# Nanobody substitutions against dynein light chain

Target, dynein light chain: MVADNADMKAAIKSVDMAEAMQEDAVAVARKAMEDFHIEKDIAQHIKKEFDGKYGSTWHCIVGRNFGSFVTHETKHFIYFYLGHVAILLFKTQ

Starting nanobody, numbered sequentially along the chain: QVQLVESGGGLVQVGGSLRLSCVVSGSLSSISVIGWYRQAPGKRREMVADILISSSPTYAGSVKGRFTISRDNAKKTSYLQMNNVKPEDTGVYYCRLLGLSSYWGQGTQVTVSS

Predicted structure:
């Protein structure tokens, strides 16, 4: 089958975000991880898609085993895993 | 819970046109990333076209200029317009929806005859 990577399980660890926006975040991240190999490129793709749909300014970090503490706009924050990859996505301003 | 049903497949002559539809049903608030894939006999399933949340549609090189993906969010439906079809376009066409989970349709057969 073309998608030999079993669809990575999404695990939302922390969230302040509308349900439809959460769906978008995970969907875009799934596609980005299929299309890109480098964590920086994955993060850039996710950020750009969200800026395009929801307006600037979004920030995205992709990696493994990191800590974070950020200030974000109300209802514009999600931290989730796809498999073992952590994805932090939030909006400021 | 969520189901994807393709339709519109069938027999089409080389150079002809065909329109595929993918209807998404079930308890979803919205459609996020949707795409079309195909699998020819003896080949791996390959991406044909997709629509992301904010970007223009993306196409495989082999179909660019001939196929057009679109969607109607109110009807939760994606369309694949196939123009100027070639024998290489023969295969089973699947729609795919990405979200918190990933979903595939059952596929619809397209056969291009000369």
């Amino acid at each position: 089958m073309v998608a030999d990577n079993a669809d990575m399980k999404a695990a939302i660890k922390s969230v302040d975000m509308a349900e439809a926006m959460q769906e978008d975040a995970v969907a875009v991240a799934r596609k980005a991880m299929e299309d890109f190999h480098i964590e920086k490129d994955i993060a850039q793709h996710i950020k750009k898609e969200f800026d395009g749909k929801y307006g600037s300014t979004w920030h995205c970090i992709v990696g493994r085993n990191f800590g974070s503490f950020v200030t974000h706009e109300t209802k514009h924050f999600i931290y989730f895993y796809l498999g073992h990859v952590a994805i932090l996505l939030f909006k400021t301003q | 819970q969520v189901q994807l049903v393709e339709s519109g497949g069938g027999l089409v002559q080389v150079g002809g046109s065909l329109r595929l539809s993918c209807v998404v049903s079930g308890s979803l608030s919205s459609i996020s990333v949707i795409g079309w894939y195909r699998q020819a006999p003896g080949k791996r399933r390959e991406m044909v076209a997709d629509i992301l949340i904010s970007s223009s549609p993306t196409y495989a090189g082999s179909v660019k200029g001939r196929f057009t993906i679109s969607r109607d969010n109110a009807k939760k439906t994606s369309y694949l317009q196939m123009n100027n079809v070639k024998p290489e376009d023969t295969g089973v066409y699947y729609c795919r929806l990405l979200g918190l989970s990933s979903y595939w349709g059952q596929g619809t057969q397209v056969t291009v005859s000369s």

All structures and effects on binding described here come from computation, and none has been measured.

## CDR1 and CDR3 along a target helix

Q: What does S32R+L100Y do to the starting nanobody?

A: Predicted binding is far weaker. Originally, binder S32 in CDR1 hydrogen-bonds to target D24, while binder L100 in CDR3 rests against target E23 and V26. Both replacements are bulkier and may crowd the helix, but the variant has no reliable pose to confirm this.

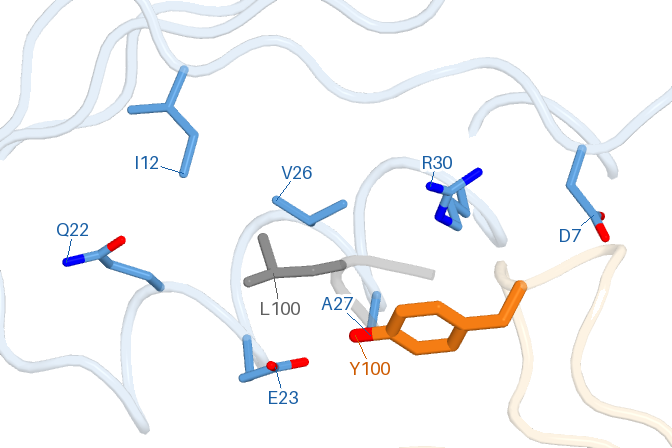
L100Y near target E23, V26 and R30, overlaid on the earlier pose, with the old side chain gray, the new one orange and target residues blue. The close-ups each come from a single predicted structure, whose polar contacts are dashed; the description keeps to bonds found in a majority of the models.

Q: How does S30Y+S32L+L98I compare with the start?

A: It scores far below, and its placement is uncertain. Binder S30 only grazes target A20, whereas binder L98 lies against target A27, R30 and K31. Leucine at 32 cannot make serine's side-chain hydrogen bond, a possible cost that cannot be separated from the other substitutions.

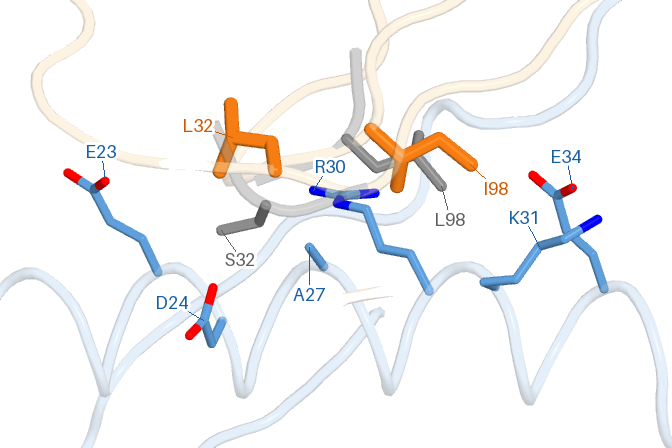
L98I and S32L with target D24, A27, R30 and K31.

Q: What follows from G99L+L100V in CDR3?

A: The variant is a much poorer predicted binder, with no dependable pose. At the start, both positions hydrogen-bond to target R30 through the backbone. Replacing flexible glycine and adding a β-branched neighbour could distort that stretch.

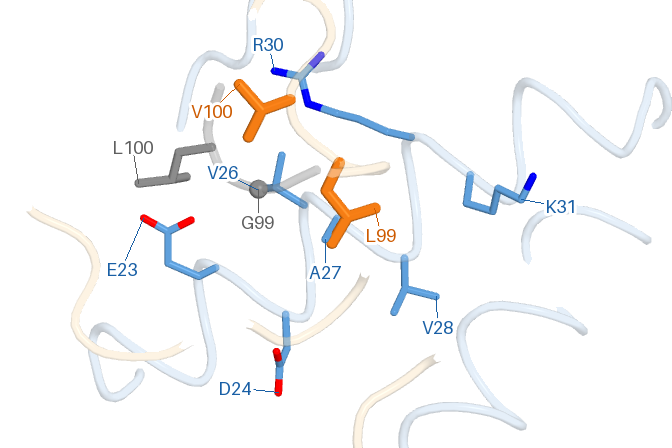
G99L+L100V overlaid on the earlier pose beside target E23, V26 and R30.

Q: Does L100V behave differently in S29A+S54N+L100V?

A: Predicted binding again falls sharply, and the model cannot place the nanobody. Binder S29 has only a glancing contact with target A20 to lose, but binder S54 in CDR2 hydrogen-bonds to target E49. Valine may also be too short to reach target V26 as leucine does.

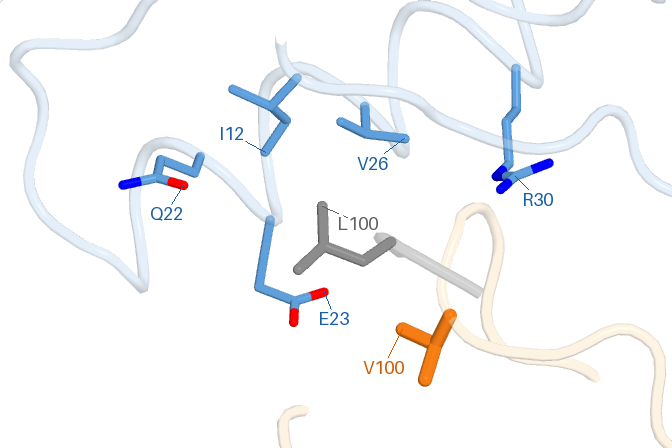
L100V overlaid on the earlier pose near target E23, V26 and R30.

Q: What happens with R96K+L100W?

A: This pair scores far below the start and yields no trustworthy complex. Binder R96 in CDR3 forms salt bridges with target D7 and E34. Lysine keeps the charge but has less reach, and tryptophan may overfill the leucine site; either could matter.

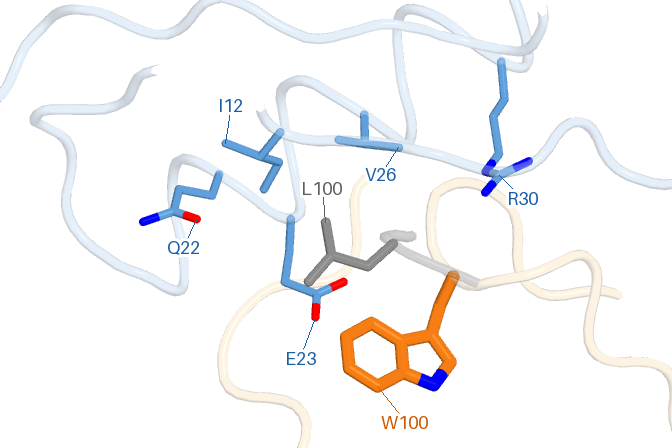
L100W overlaid on the earlier pose among target I12, Q22, E23 and V26.

## CDR2 and the neighbouring loops

Q: What is the effect of V33D+D50E?

A: Predicted binding is much weaker, with the pose unresolved. Binder V33 in CDR1 covers target A27 and V28, a nonpolar patch where a charged aspartate would probably be unwelcome. Glutamate also lengthens binder residue 50 in CDR2, which may disturb its salt bridge with target K31.

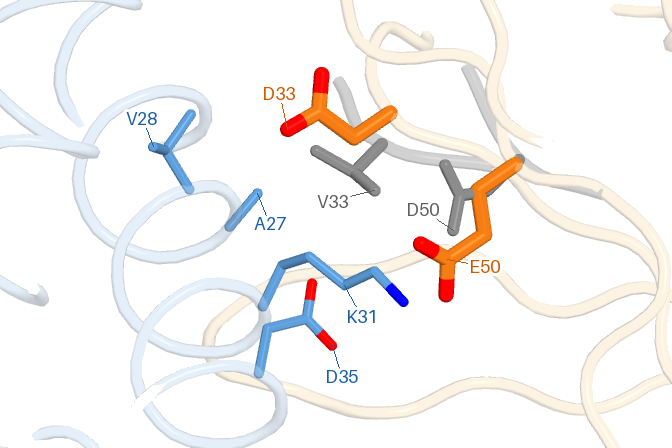
V33D+D50E overlaid on the earlier pose with target A27, V28, K31 and D35.

Q: How does S55K+L100V+S101D fare?

A: It is a far poorer predicted binder and lacks a settled pose. In the start, binder S55 has no lasting contact and S101 just brushes target R30. Every variant containing L100V has scored far lower, which casts suspicion on that substitution, though it never appears alone.

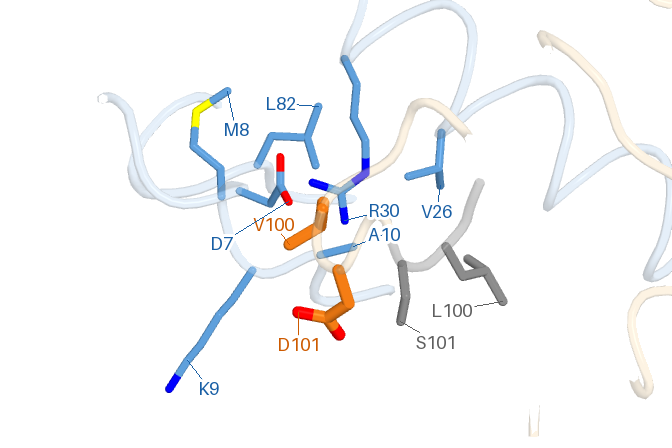
L100V and S101D overlaid on the earlier pose near target D7, V26 and R30.

Q: What do the aliphatic swaps I53L+L98V produce?

A: Predicted binding is stronger, and this variant becomes the running best. Like isoleucine, binder L53 in CDR2 nestles between two helices, against target D24, V28, E49, F50 and K53. Binder V98 keeps target A27 and R30 but gives up K31.

Elsewhere, binder S29 and S32 gain hydrogen bonds to target E23 and K53, respectively, while binder S32 and L100 lose some packing. A subtle reseating may explain the gain, but neither swap can take the credit alone.

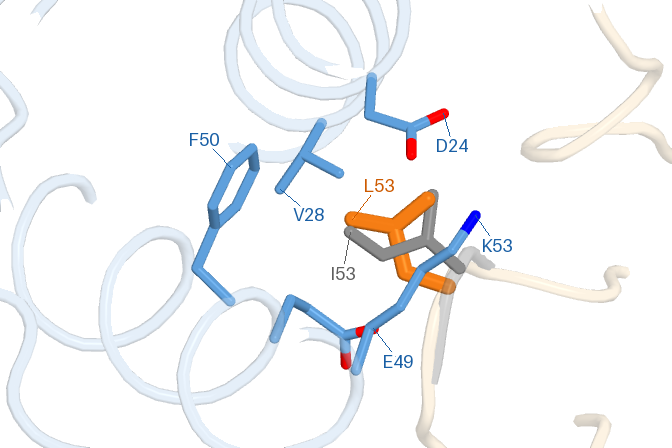
I53L among target D24, V28, E49, F50 and K53.

Q: What does D50G+S54I do to the running best?

A: The variant scores below it. Glycine removes binder D50's salt bridge with target K31. Binder I54 packs against target E49 and keeps a backbone bond, but lacks serine's hydroxyl. New contacts, including binder Y37 with target E34, apparently do not offset the polar losses.

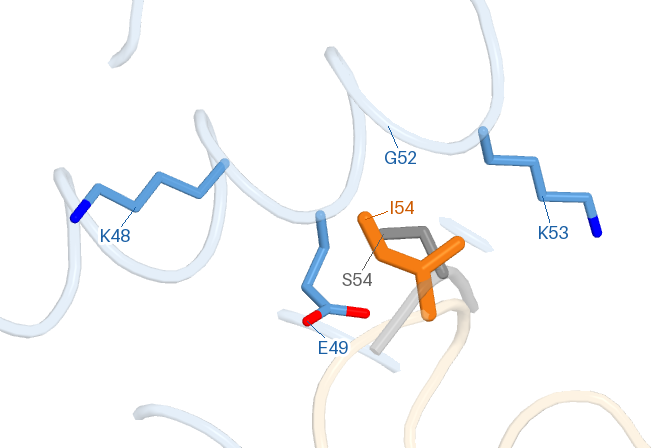
S54I beside target K48, E49, G52 and K53.

Q: What comes of L52Y+L100E?

A: Predicted binding drops steeply, and no reliable pose emerges. Binder L52 lies against target K31 and E49, where tyrosine may be too large. Glutamate at 100 would bring a charge to target V26, close to acidic E23.

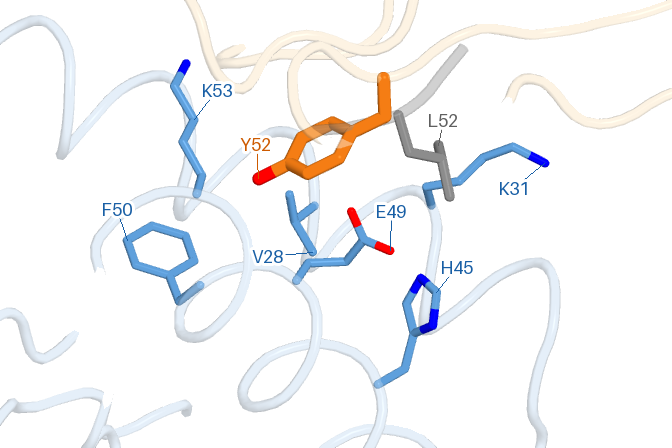
L52Y overlaid on the earlier pose near target K31, H45 and E49.

## The edges of the binding loops

Q: What changes with S30H+S55T?

A: Predicted binding is about the same, so the running best stays. Binder H30 turns a marginal contact into packing on target A20, E23 and D24, with a hydrogen bond to D24. Binder T55 keeps the bonds that S55 now makes to target E49. However, binder S32 loses its bond to target K53, and binder D50 sits near the like-charged target D35, so gains and costs may cancel.

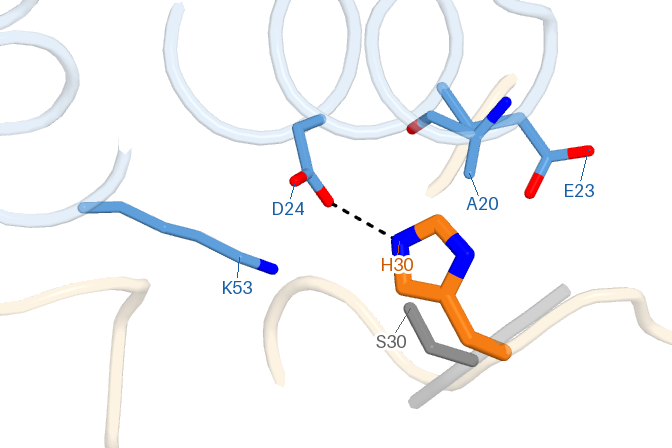
S30H with target A20, E23, D24 and K53.

Q: How does S29F+S102V compare?

A: It is a better predicted binder and takes over as the running best. In CDR1, binder F29 trades serine's side-chain bond to target E23 for packing across target E19, A20 and E23, keeping the backbone bond. Binder S30 gains a backbone bond to target E23, while binder S54 loses one of its bonds to target E49.

In CDR3, binder V102 loses the bond to target D7 and makes no stable contact. The ring's wider coverage is therefore the likelier source of the gain, although it is not tested separately.

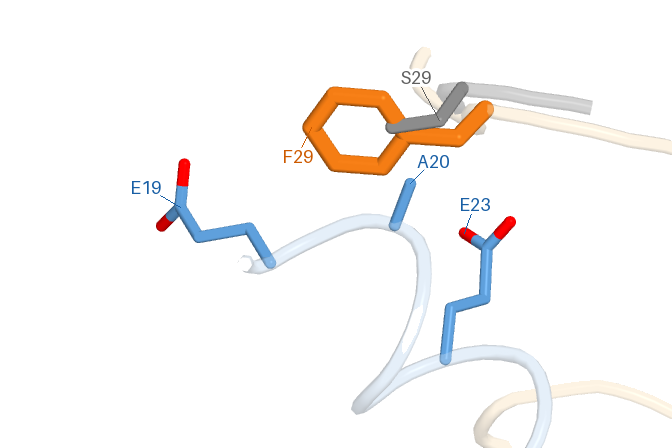
S29F against target E19, A20 and E23.

Q: What results from S32K+D50R+S54Y?

A: The variant scores far below the running best, without a credible pose. Arginine at 50 replaces a salt-bridge partner for target K31 with a like charge. The small binder serines 32 and 54, which bond to target D24 and E49 respectively, also become much larger.

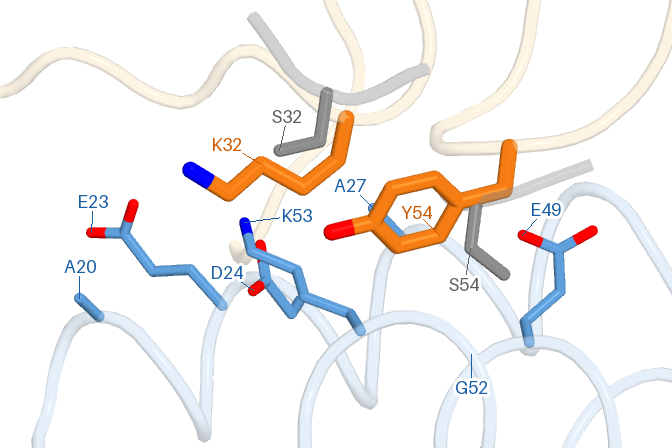
S54Y and S32K near target D24, E49, G52 and K53.

## The groove between helices and the R30 contact

Q: What does L53P+V102T do?

A: Predicted binding is far weaker, and the docking is uncertain. Binder V102 has no regular target contact, so suspicion falls on position 53. Proline has neither leucine's reach into the groove nor a backbone NH, and it may reshape CDR2 beside target E49.

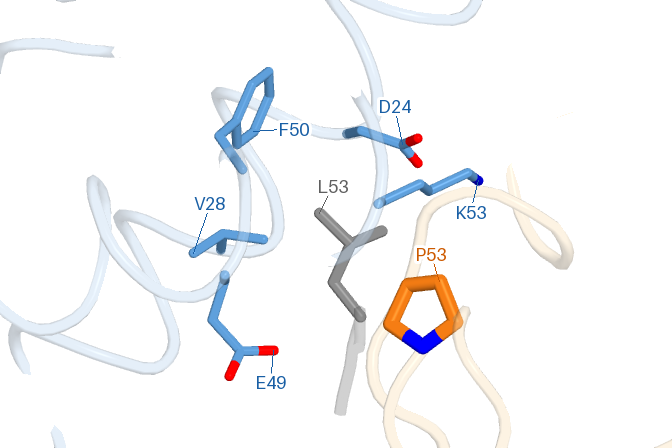
L53P overlaid on the earlier pose among target D24, V28, E49, F50 and K53.

Q: What is the outcome of L28I+V98L+G99S?

A: It scores above the running best and is carried forward. Restoring binder L98 recovers packing on target K31, although binder V33 loses its contact there. Binder S99 keeps the backbone bond to target R30, which binder V102 now also touches. Binder I28 in CDR1, like leucine, hardly meets target E23. The CDR3 changes seem the likelier cause, but their shares are unknown.

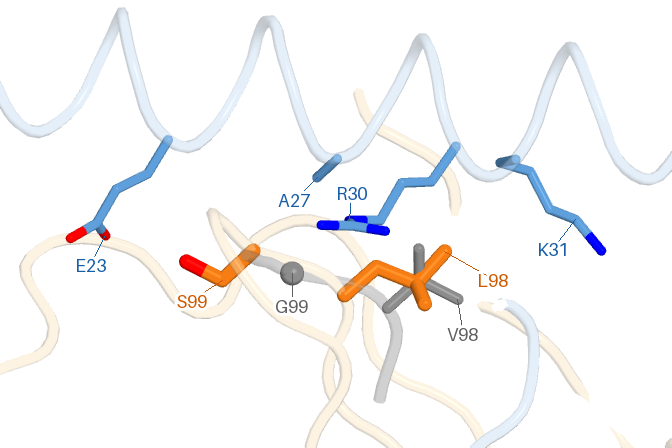
V98L and G99S beside target E23, A27, R30 and K31.

Q: How does L53F+S99A perform?

A: This is a poorer predicted binder. Binder F53 touches the same groove residues as leucine but loses the backbone bond to target E49, suggesting that the ring displaces the loop. Binder A99 still bonds to target R30 and picks up packing on target E23, which binder L100 loses.

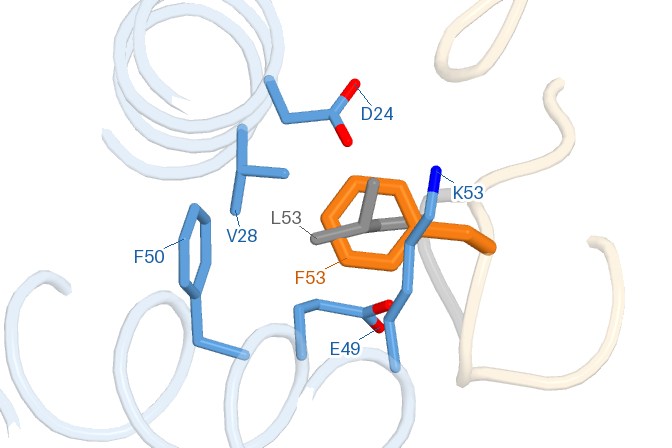
L53F among target D24, V28, E49, F50 and K53.

Q: What happens with L52V+S99R+L100Q?

A: Predicted binding is much weaker. Binder R99 gains a salt bridge with target E23, and binder V52 adds packing on target E49. But binder Q100 loses leucine's packing on target E23 and V26, while binder F29 and S30 lose their backbone bonds to E23. The new ion pair apparently cannot compensate.

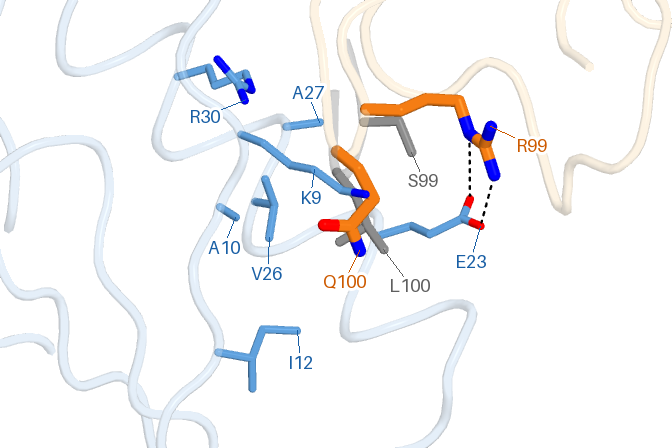
L100Q and S99R near target E23, V26 and R30.

Q: What is the effect of V33F+L53V?

A: The variant scores below the running best. Binder F33 extends from target A27 onto V28 and K31, but binder V53 leaves the groove and only skims target E49. Binder S30 and S32 lose their bonds to target D24. Valine may be too short, or the ring may push the nanobody aside.

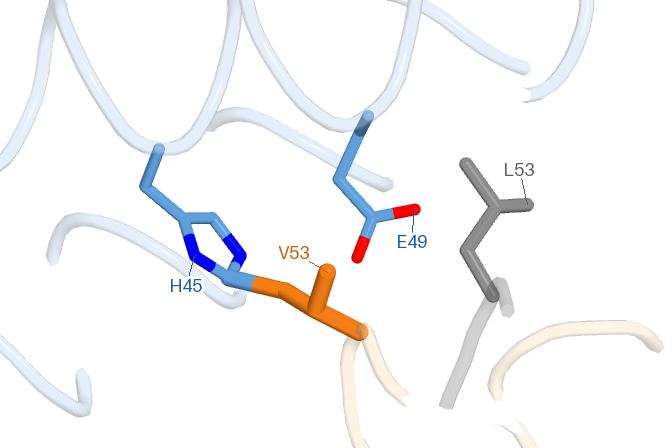
L53V near target H45 and E49, with the old binder overlaid on the new pose.

Q: And what of L53V+S55G?

A: Predicted binding is far weaker. Binder V53 retains only target K53, and binder G55 loses serine's bonds to target E49. Farther away, binder F29 loses its hold on target E19, A20 and E23. Both V53 variants give up most groove contacts, which suggests that side-chain length matters here.

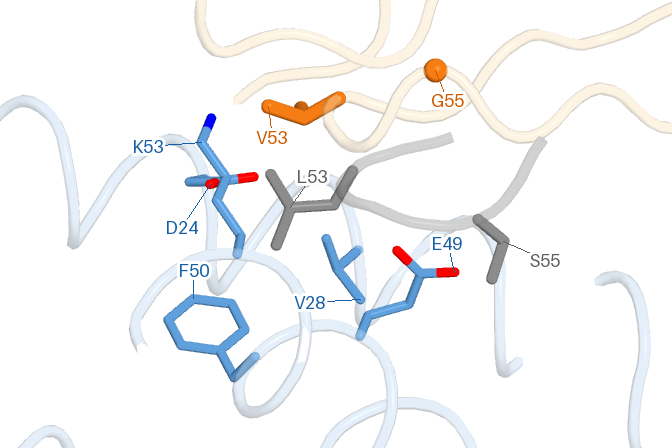
L53V+S55G with target D24, V28, E49, F50 and K53.

## What the target wants from a binder

The overall best carries L28I+S29F+I53L+G99S+S102V, with position 98 back at leucine. It is a far better predicted binder than the start, and its modelled interface is confident.

Its sequence: QVQLVESGGGLVQVGGSLRLSCVVSGSIFSISVIGWYRQAPGKRREMVADILLSSSPTYAGSVKGRFTISRDNAKKTSYLQMNNVKPEDTGVYYCRLLSLSVYWGQGTQVTVSS

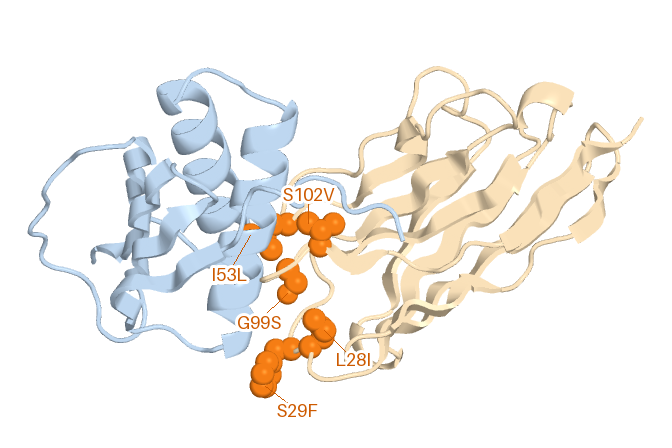
The final complex, with the target pale blue, the binder pale orange and side chains that differ from the start as orange spheres.

Because substitutions come in groups, preferences at single positions are inferences. The predictions favor leucine at binder 53, filling the groove around target V28 and F50, and leucine at binder 100, against target E23 and V26. They also favor phenylalanine at binder 29 over target A20, valine at 33 on target A27, and leucine or valine at 98 beside target R30.

Around this packing, the favored polar contacts are binder S32 with target D24, S54 and S55 with target E49, D50 with target K31, and R96 with target E34. Serine or glycine suits binder 99, whose backbone bonds to target R30.

The predictions argue against valine, proline or phenylalanine at binder 53, large side chains at 32 or 99, and replacing D50 or L100. An added contact is unlikely to help if it loosens the nanobody's hold on the groove or on the target helix around E23 and D24.